Binding a helical surface of a Dyadobacter RelE/ParE toxin

How does an antibody cover a patch of aromatic and aliphatic side chains while also satisfying the charged and polar groups around it? That is the problem at this mostly helical site on a RelE/ParE family toxin, part of a type II toxin-antitoxin system from Dyadobacter.

Here is the target: MARINWSEEARQDLDTIFLRLNSESLSYSKKWINDVFSKIELLEKFPNMGRTVPETRLTSIREILVGKYRVIYNVAKNNVIEIMAIRHSLRPLSEF

And here is the starting antibody Fv: VH: EVQLVQSGAEVKKPGESLKISCKGSGYNFDYGAIGWVRQMPGKGLEWMGLIFPLLSYIEYSPSFQGQVTISADKSITTAYLQWSSLKASDTAMYYCARFRYNGNGAGESWGQGTLVTVSS VL: DIVMTQTPLSSPVTLGQPASISCRSSQSLVDIEGNNLLSWLQQRPGQPPRLLIYEASNRVSGVPDRFSGSGAGTDFTLKISRVEAEDVGVYYCMQTLEDPDTFGGGTKVEIK

A model of the two together, with the target as the first chain:
């Protein structure tokens, strides 16, 4: 199974998104964050389950969807998955 | 196997400080909230609050805000419940539990409890 | 806070007979997706609590099918179709719709 590494940017994205969702619905924010965790656990078994990110033209950079958010990750060497960023699905990746 | 192992029973006097622990194993400690529940002798369950170890988020029930401190150390997969000054009314069993909140009941696990006795 | 009221406080039952536990909330437990955020916990004597039912009616894997949950909105029921000796303990309902999470007062199931 692959090892998951969270970048500092991705951790900050989690905090920001959680607090934003929490301001609308606490029960949904708790559900959403744990849906993220559940899908990350699947990535440990299936590193390539996400689709490639067209903007990058790199087959190692992939994404999964959780609610309205894209979780951007890289399938790195030595069986490591790097969680790079989390972005709203309507937001382009020009800033990564 | 998911396991939550709590620190041992404590006998304390009023005014003393205390920090009890809840060590998780068999899962990624970053993934899931750790909640704390009080059960006074012969009484029901009371929600105290929770922490998401990967986030900066800590929730306290209003009854416990300012009365206890909830924290975690991810490097040793351990959550903590702490009092700066114990009262006799703090005598209770304290449980930690892992909560998933996303309809996945299989992810919920409970520690064995820590009995705290505060008497003069 | 959402107040959770359980009845009865104590349910003595003959082995092999059914038991029924009621939980009523002070407001609806239905979330934006239409799910009822009500759980049932079992606490056997001397043991920590154990989750039996989540989202009102979903049995956790490994929980015997003699346990069933029903209800919606503000009224919920846990049924044990045929009580066994191992079912002795206190049963709690718990809501997770709003902070703080809250528990019912508990219902003690015992063999008479």
């Amino acid at each position: 199974m692959a090892r998951i590494n969270w970048s500092e940017e991705a951790r900050q994205d989690l905090d920001t998104i959680f607090l934003r969702l929490n301001s609308e619905s606490l029960s949904y924010s708790k559900k959403w964050i744990n849906d993220v965790f559940s899908k990350i656990e699947l990535l440990e078994k299936f590193p390539n389950m996400g689709r490639t990110v067209p903007e990058t033209r790199l087959t190692s950079i992939r994404e999964i969807l959780v609610g309205k958010y894209r979780v951007i990750y890289n399938v790195a060497k030595n069986n490591v998955i790097e969680i790079m960023a989390i972005r709203h699905s309507l937001r382009p990746l020009s800033e990564f | 196997e998911v396991q939550l192992v709590q620190s041992g029973a404590e006998v304390k006097k009023p005014g003393e400080s205390l920090k009890i622990s809840c060590k998780g194993s068999g899962y990624n400690f970053d993934y899931g909230a750790i909640g704390w529940v009080r059960q006074m002798p012969g009484k029901g369950l009371e929600w105290m609050g929770l922490i998401f170890p990967l986030l900066s988020y800590i929730e306290y029930s209003p009854s416990f805000q300012g009365q206890v401190t909830i924290s975690a150390d991810k490097s040793i997969t351990t959550a903590y419940l702490q009092w700066s000054s114990l009262k006799a009314s703090d005598t209770a069993m304290y449980y930690c539990a892992r909560f998933r909140y996303n309809g996945n009941g299989a992810g919920e696990s409970w520690g064995q409890g820590t009995l705290v006795t505060v008497s003069s | 806070d959402i107040v959770m009221t359980q009845t009865p406080l104590s349910s003595p039952v003959t082995l092999g007979q059914p038991a029924s536990i009621s939980c009523r909330s002070s407001q609806s437990l239905v979330d934006i997706e239409g799910n009822n955020l009500l759980s049932w916990l079992q606490q056997r004597p001397g043991q920590p609590p154990r989750l039996l039912i989540y989202e009102a009616s979903n049995r956790v894997s490994g929980v015997p099918d003699r346990f069933s949950g029903s209800g919606a909105g503000t009224d919920f029921t846990l049924k044990i179709s045929r009580v066994e000796a191992e079912d002795v303990g206190v049963y709690y309902c718990m809501q997770t719709l709003e902070d703080p999470d809250t528990f019912g007062g508990g219902t003690k199931v015992e063999i008479k």

Binder residues carry H: or L: for the heavy or light chain, target residues have no prefix, and numbering is sequential along each chain. Every structure and binding effect here is computed, not measured, and may be mistaken. Each design modifies the best so far, the incumbent, and its replacements are kept only if it takes over.

1. H:S56D with H:N102P is expected to reduce affinity sharply. In the incumbent, H:S56 in CDR-H2 hydrogen-bonds to D15, and H:N102 in CDR-H3 bonds to D35, S38 and the backbone of N34. The new complex cannot be modelled reliably, but aspartate would face another acid and proline has no side-chain amide, so either could be responsible.

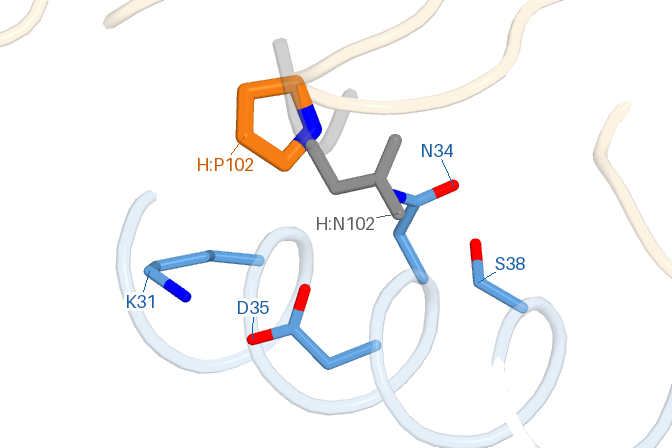
H:N102P is shown near K31, N34, D35 and S38, with the old side chain gray, the new one orange and target residues blue. Only one of the repeated predictions is pictured each time, with dashes for its possible hydrogen bonds; the text counts only contacts that most of the models share.

2. For H:L55V with H:F99Y, we expect a large reduction in affinity. H:L55 lies against L14, D15, F18 and I33, whereas H:F99 only grazes N34. Valine may be too short to fill the leucine's place, though the replacements come together and yield no dependable structure.

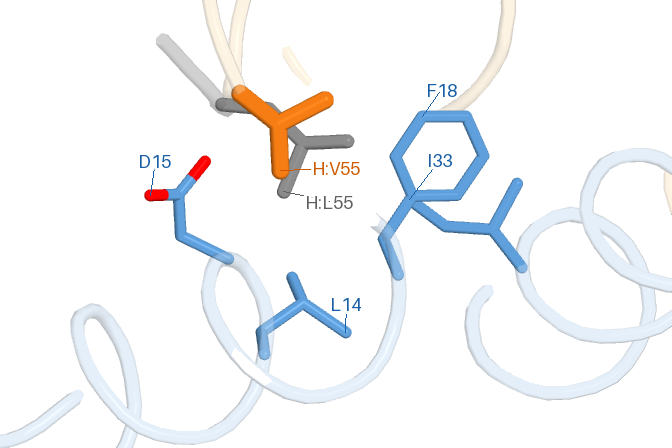
H:L55V appears with L14, D15, F18 and I33.

3. H:Y101E alone is expected to reduce affinity greatly. The CDR-H3 tyrosine rests on K30. Glutamate might seem a natural partner for that lysine, yet it merely brushes N34, and neighbouring H:N102 loses its packing there. The ring's broad surface apparently matters more than an opposite charge.

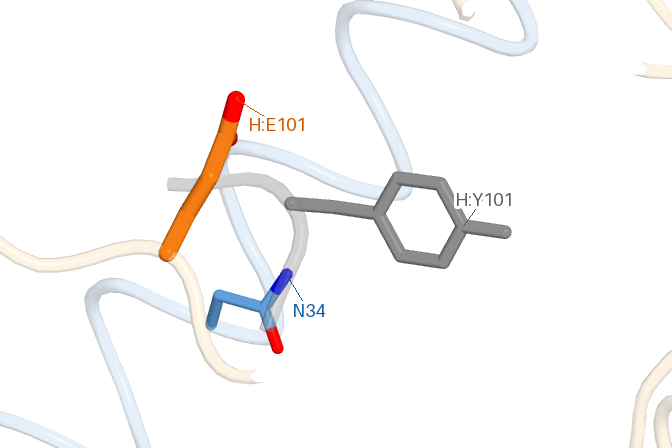
H:Y101E is drawn beside N34, with the old binder laid onto the new pose.

4. Combining H:Y31N with H:Y101E gives a steep reduction in expected affinity. H:Y31, in CDR-H1, hydrogen-bonds to W6 and lies against W6, F37, I40 and E41. Asparagine could hardly cover as much, but its placement is uncertain, and H:Y101E is already damaging alone.

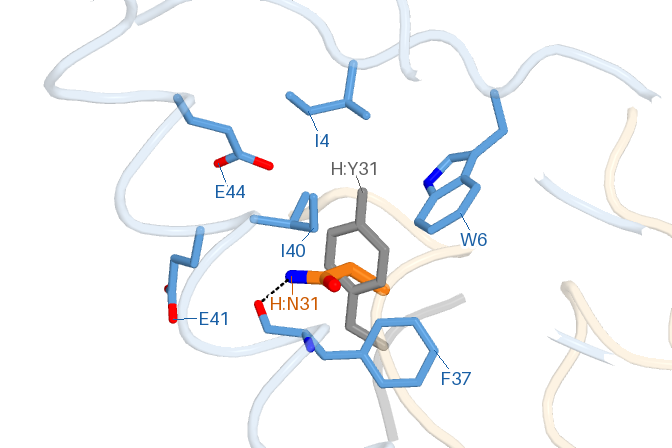
H:Y31N is shown with W6, F37, I40 and E41.

5. In CDR-L3, L:D99L is expected to reduce affinity substantially. Aspartate touches L26 and forms a salt bridge with K30; leucine touches both without the charge. L:T96 and L:D101 pick up polar contacts to K30, but H:Y31 loses W6 and H:F52 loses K30. The cost may lie in that wider rearrangement.

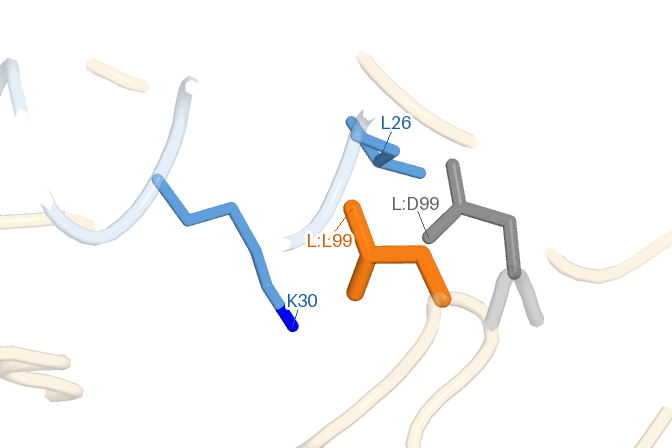
L:D99L appears beside L26 and K30.

6. Together, H:N102G, L:T96V and L:D99I are expected to reduce affinity severely. They remove the hydrogen-bonding amide of H:N102 and the L:D99 salt bridge, and alter a threonine that scarcely reaches S27. With no trustworthy model of the complex, we cannot divide the blame.

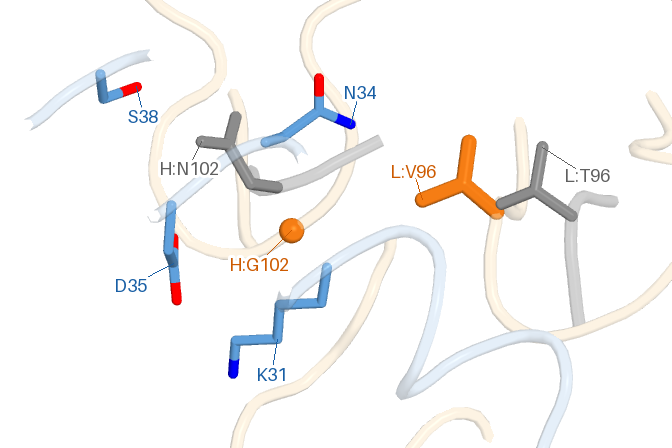
H:N102G and L:T96V are shown with K31, N34, D35 and S38.

7. With H:L50R, affinity is expected to be reduced. This CDR-H2 leucine just reaches K30, and arginine brings a positive charge close to that lysine, suggesting repulsion. H:F52 also loses K30, while H:Y31 trades its W6 contacts for a hydrogen bond to E44.

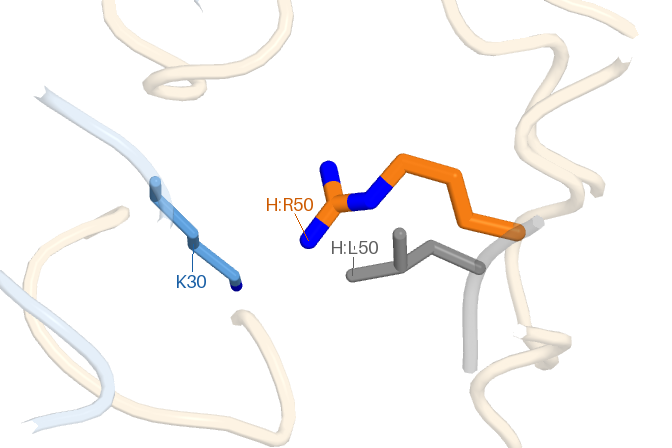
H:L50R is drawn next to K30.

8. Pairing H:F52I with H:Y101D is expected to reduce affinity markedly. H:F52 sits against F18, K30 and I33, and H:Y101 also meets K30. The new contacts are unresolved, but taking both rings away from that lysine plausibly costs packing.

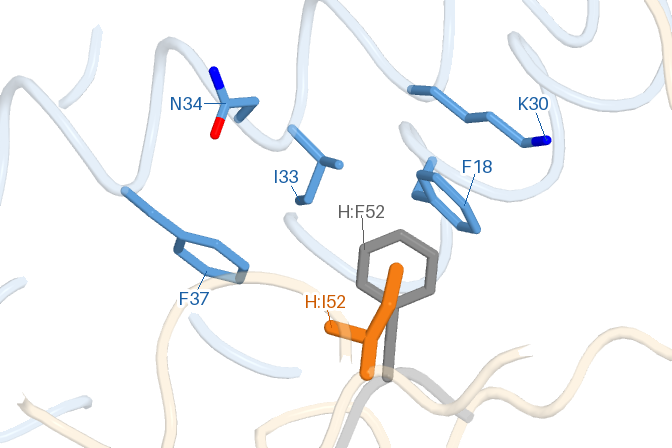
H:F52I appears with F18, K30, I33, N34 and F37.

9. H:L50Y plus H:F52Q brings a large expected reduction in affinity. A bulkier residue arrives near K30, and a polar amide replaces the ring against F18 and I33. Crowding or lost hydrophobic contact could explain it, though no reliable structure emerges.

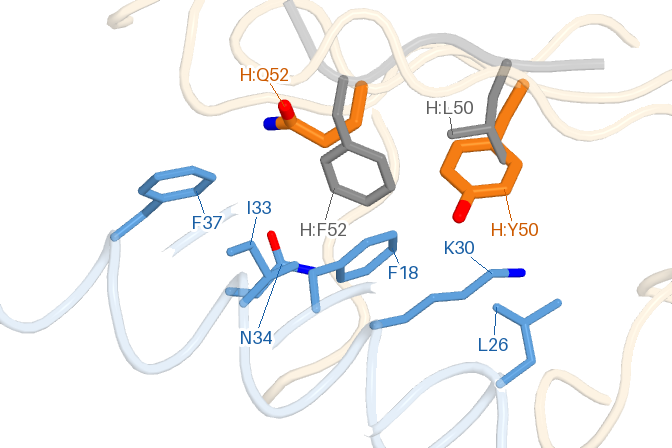
H:F52Q and H:L50Y are shown with F18, L26, K30, I33, N34 and F37.

10. On its own, H:L50Q is expected to reduce affinity sharply. The leucine's marginal contact with K30 does not explain this, and the variant cannot be placed with confidence. Perhaps leucine supports the binder's own loops.

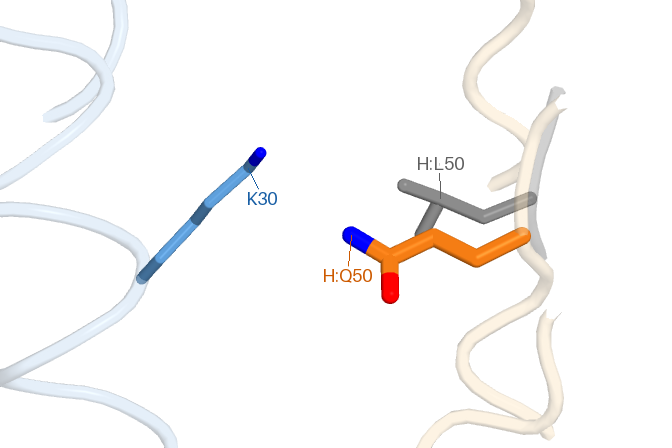
H:L50Q appears beside K30.

11. H:L54F with L:D99N is expected to enhance affinity, and this design becomes the incumbent. In CDR-H2, phenylalanine keeps the leucine's contacts with W6, R11, L14 and F37, and adds a backbone hydrogen bond to R11. The asparagine gives up the K30 salt bridge and only skims L26. Also lost are H:Y31's packing against W6, H:L55's against D15, and the H:S56 backbone bond to D15. A larger ring may suit this aromatic patch, but neither replacement is tested alone.

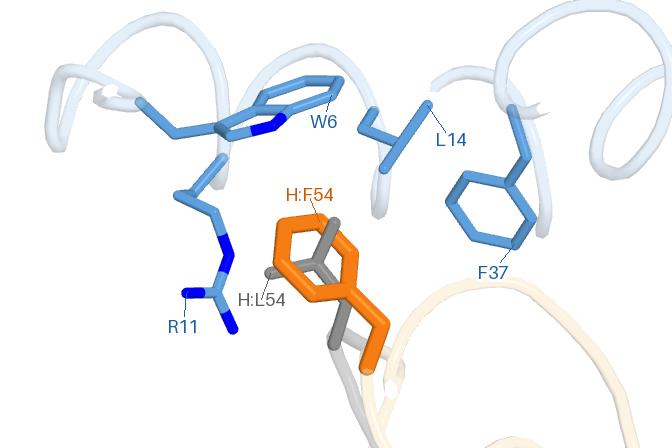
H:L54F is drawn with W6, R11, L14 and F37.

12. We expect H:F52E to reduce affinity greatly. The ring now rests on K30 and I33, and glutamate leaves both to touch F37. L:D101 gains a salt bridge to K30, which apparently cannot repay putting an acid in hydrophobic surroundings.

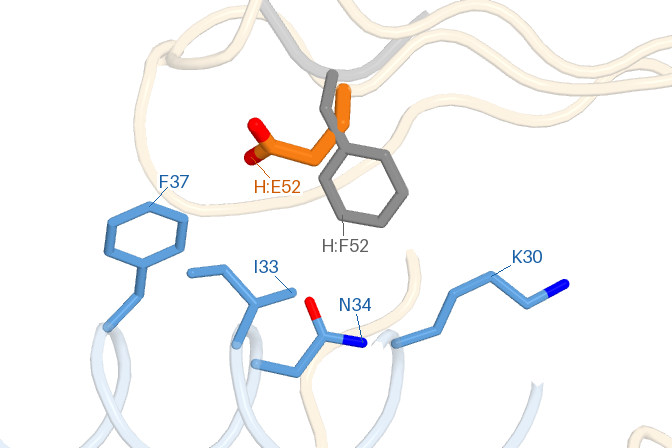
H:F52E is shown with K30, I33, N34 and F37.

13. In CDR-H3, H:G103K is expected to enhance affinity, so it is carried forward. Neither glycine nor lysine holds a steady contact with the target. However, H:Y101 gains a backbone hydrogen bond to N34, and H:N102 settles against D35, suggesting an indirect effect through loop shape.

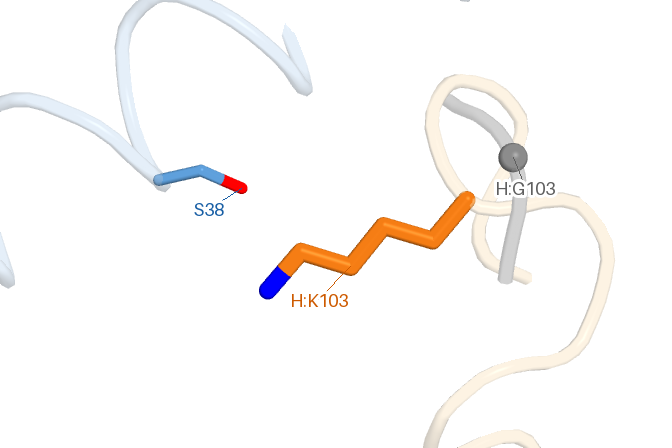
H:G103K appears with S38.

14. H:R100L with L:N35D is expected to leave affinity about unchanged, and the incumbent stays. H:R100, which began with a salt bridge to E41, by now only grazes N34 and S38; leucine grazes just N34. The new CDR-L1 aspartate forms a salt bridge with K31, where asparagine had no lasting contact. The effects may be small, or may cancel.

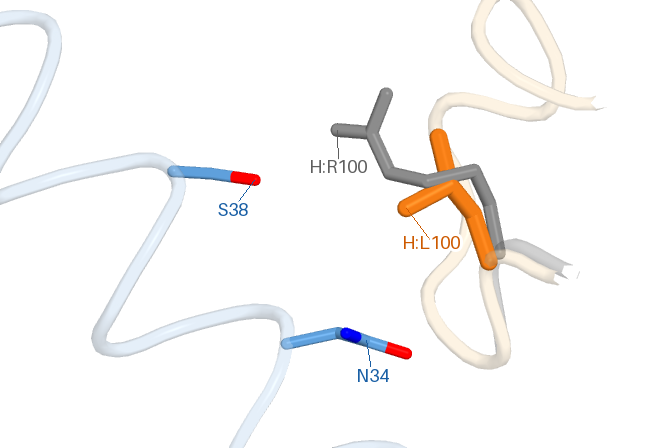
H:R100L is drawn with N34 and S38.

15. Taken alone, H:F52I is expected to reduce affinity. Isoleucine touches F18 instead of K30 and I33, and H:Y101 loses its backbone bond to N34. Hydrophobicity seems insufficient here without the ring's reach and flat shape.

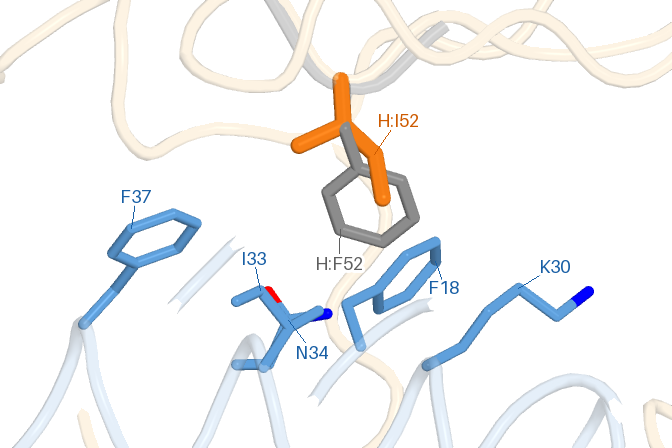
H:F52I is shown among F18, K30, I33, N34 and F37.

16. From H:Y57Q with H:N102Y, we expect much reduced affinity. H:Y57 lies against F18 and N22 and hydrogen-bonds to the latter, while H:N102 bonds to N34, D35 and S38. Glutamine gives up a ring, and tyrosine may be too large for that polar network. Both are guesses, since the binding arrangement is uncertain.

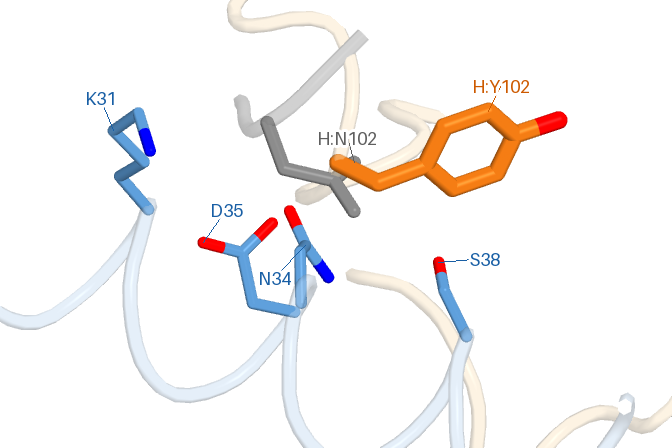
H:N102Y appears with K31, N34, D35 and S38, the variant laid onto the earlier design's pose.

17. H:P53I, H:F99M and H:A106G together are expected to enhance affinity, and all are kept. H:53 in CDR-H2 and H:106 in CDR-H3 make no stable target contact before or after, and methionine, like phenylalanine, only brushes N34. H:Y101 gains packing against N34, so the loops may sit better, but no single replacement can take the credit.

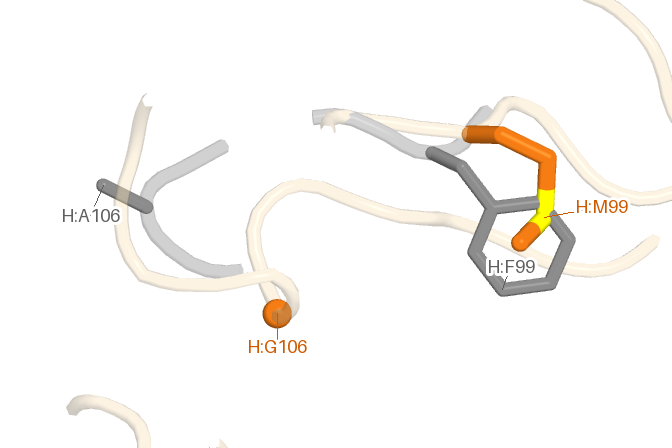
H:F99M and H:A106G are shown, with no target residue close enough to draw.

That design is the best overall, with predicted affinity far above the start. It carries H:P53I, H:L54F, H:F99M, H:G103K, H:A106G and L:D99N.

Its sequence is: VH: EVQLVQSGAEVKKPGESLKISCKGSGYNFDYGAIGWVRQMPGKGLEWMGLIFIFLSYIEYSPSFQGQVTISADKSITTAYLQWSSLKASDTAMYYCARMRYNKNGGGESWGQGTLVTVSS VL: DIVMTQTPLSSPVTLGQPASISCRSSQSLVDIEGNNLLSWLQQRPGQPPRLLIYEASNRVSGVPDRFSGSGAGTDFTLKISRVEAEDVGVYYCMQTLENPDTFGGGTKVEIK

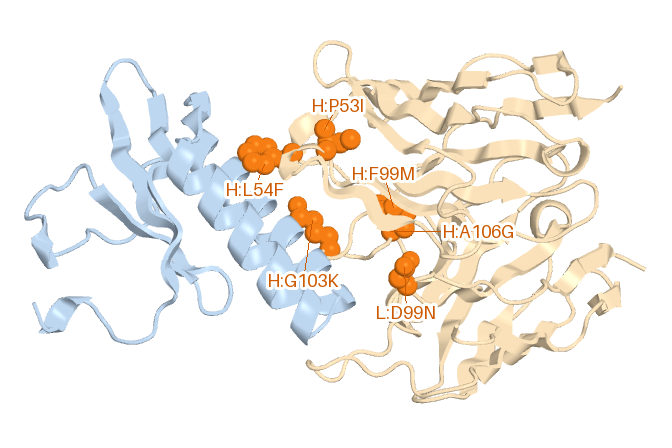
The whole final complex has the target in pale blue, the binder in pale orange, and side chains that differ from the start as orange spheres.

So what does this target want? The predictions favor large hydrophobic side chains across the helices: H:Y31 against F37 and I40, with a hydrogen bond to W6; H:F54 at W6, L14 and F37; H:L55 and H:Y57 around F18; and the rings of H:F52 and H:Y101 against K30. They favor a compact amide at H:102 for N34, D35 and S38. Acids meet the lysines in the final model, H:E59 at K30 and L:D31 and L:E33 at K31, although the salt bridge from L:99 appears dispensable.

The predictions argue against trading the rings at H:52 and H:101 for acids, shrinking H:52 to isoleucine, putting leucine at L:99, or placing a polar or positive side chain at H:50. They favor keeping those anchors and looking for gains at nearby loop positions, even ones that hardly touch the target.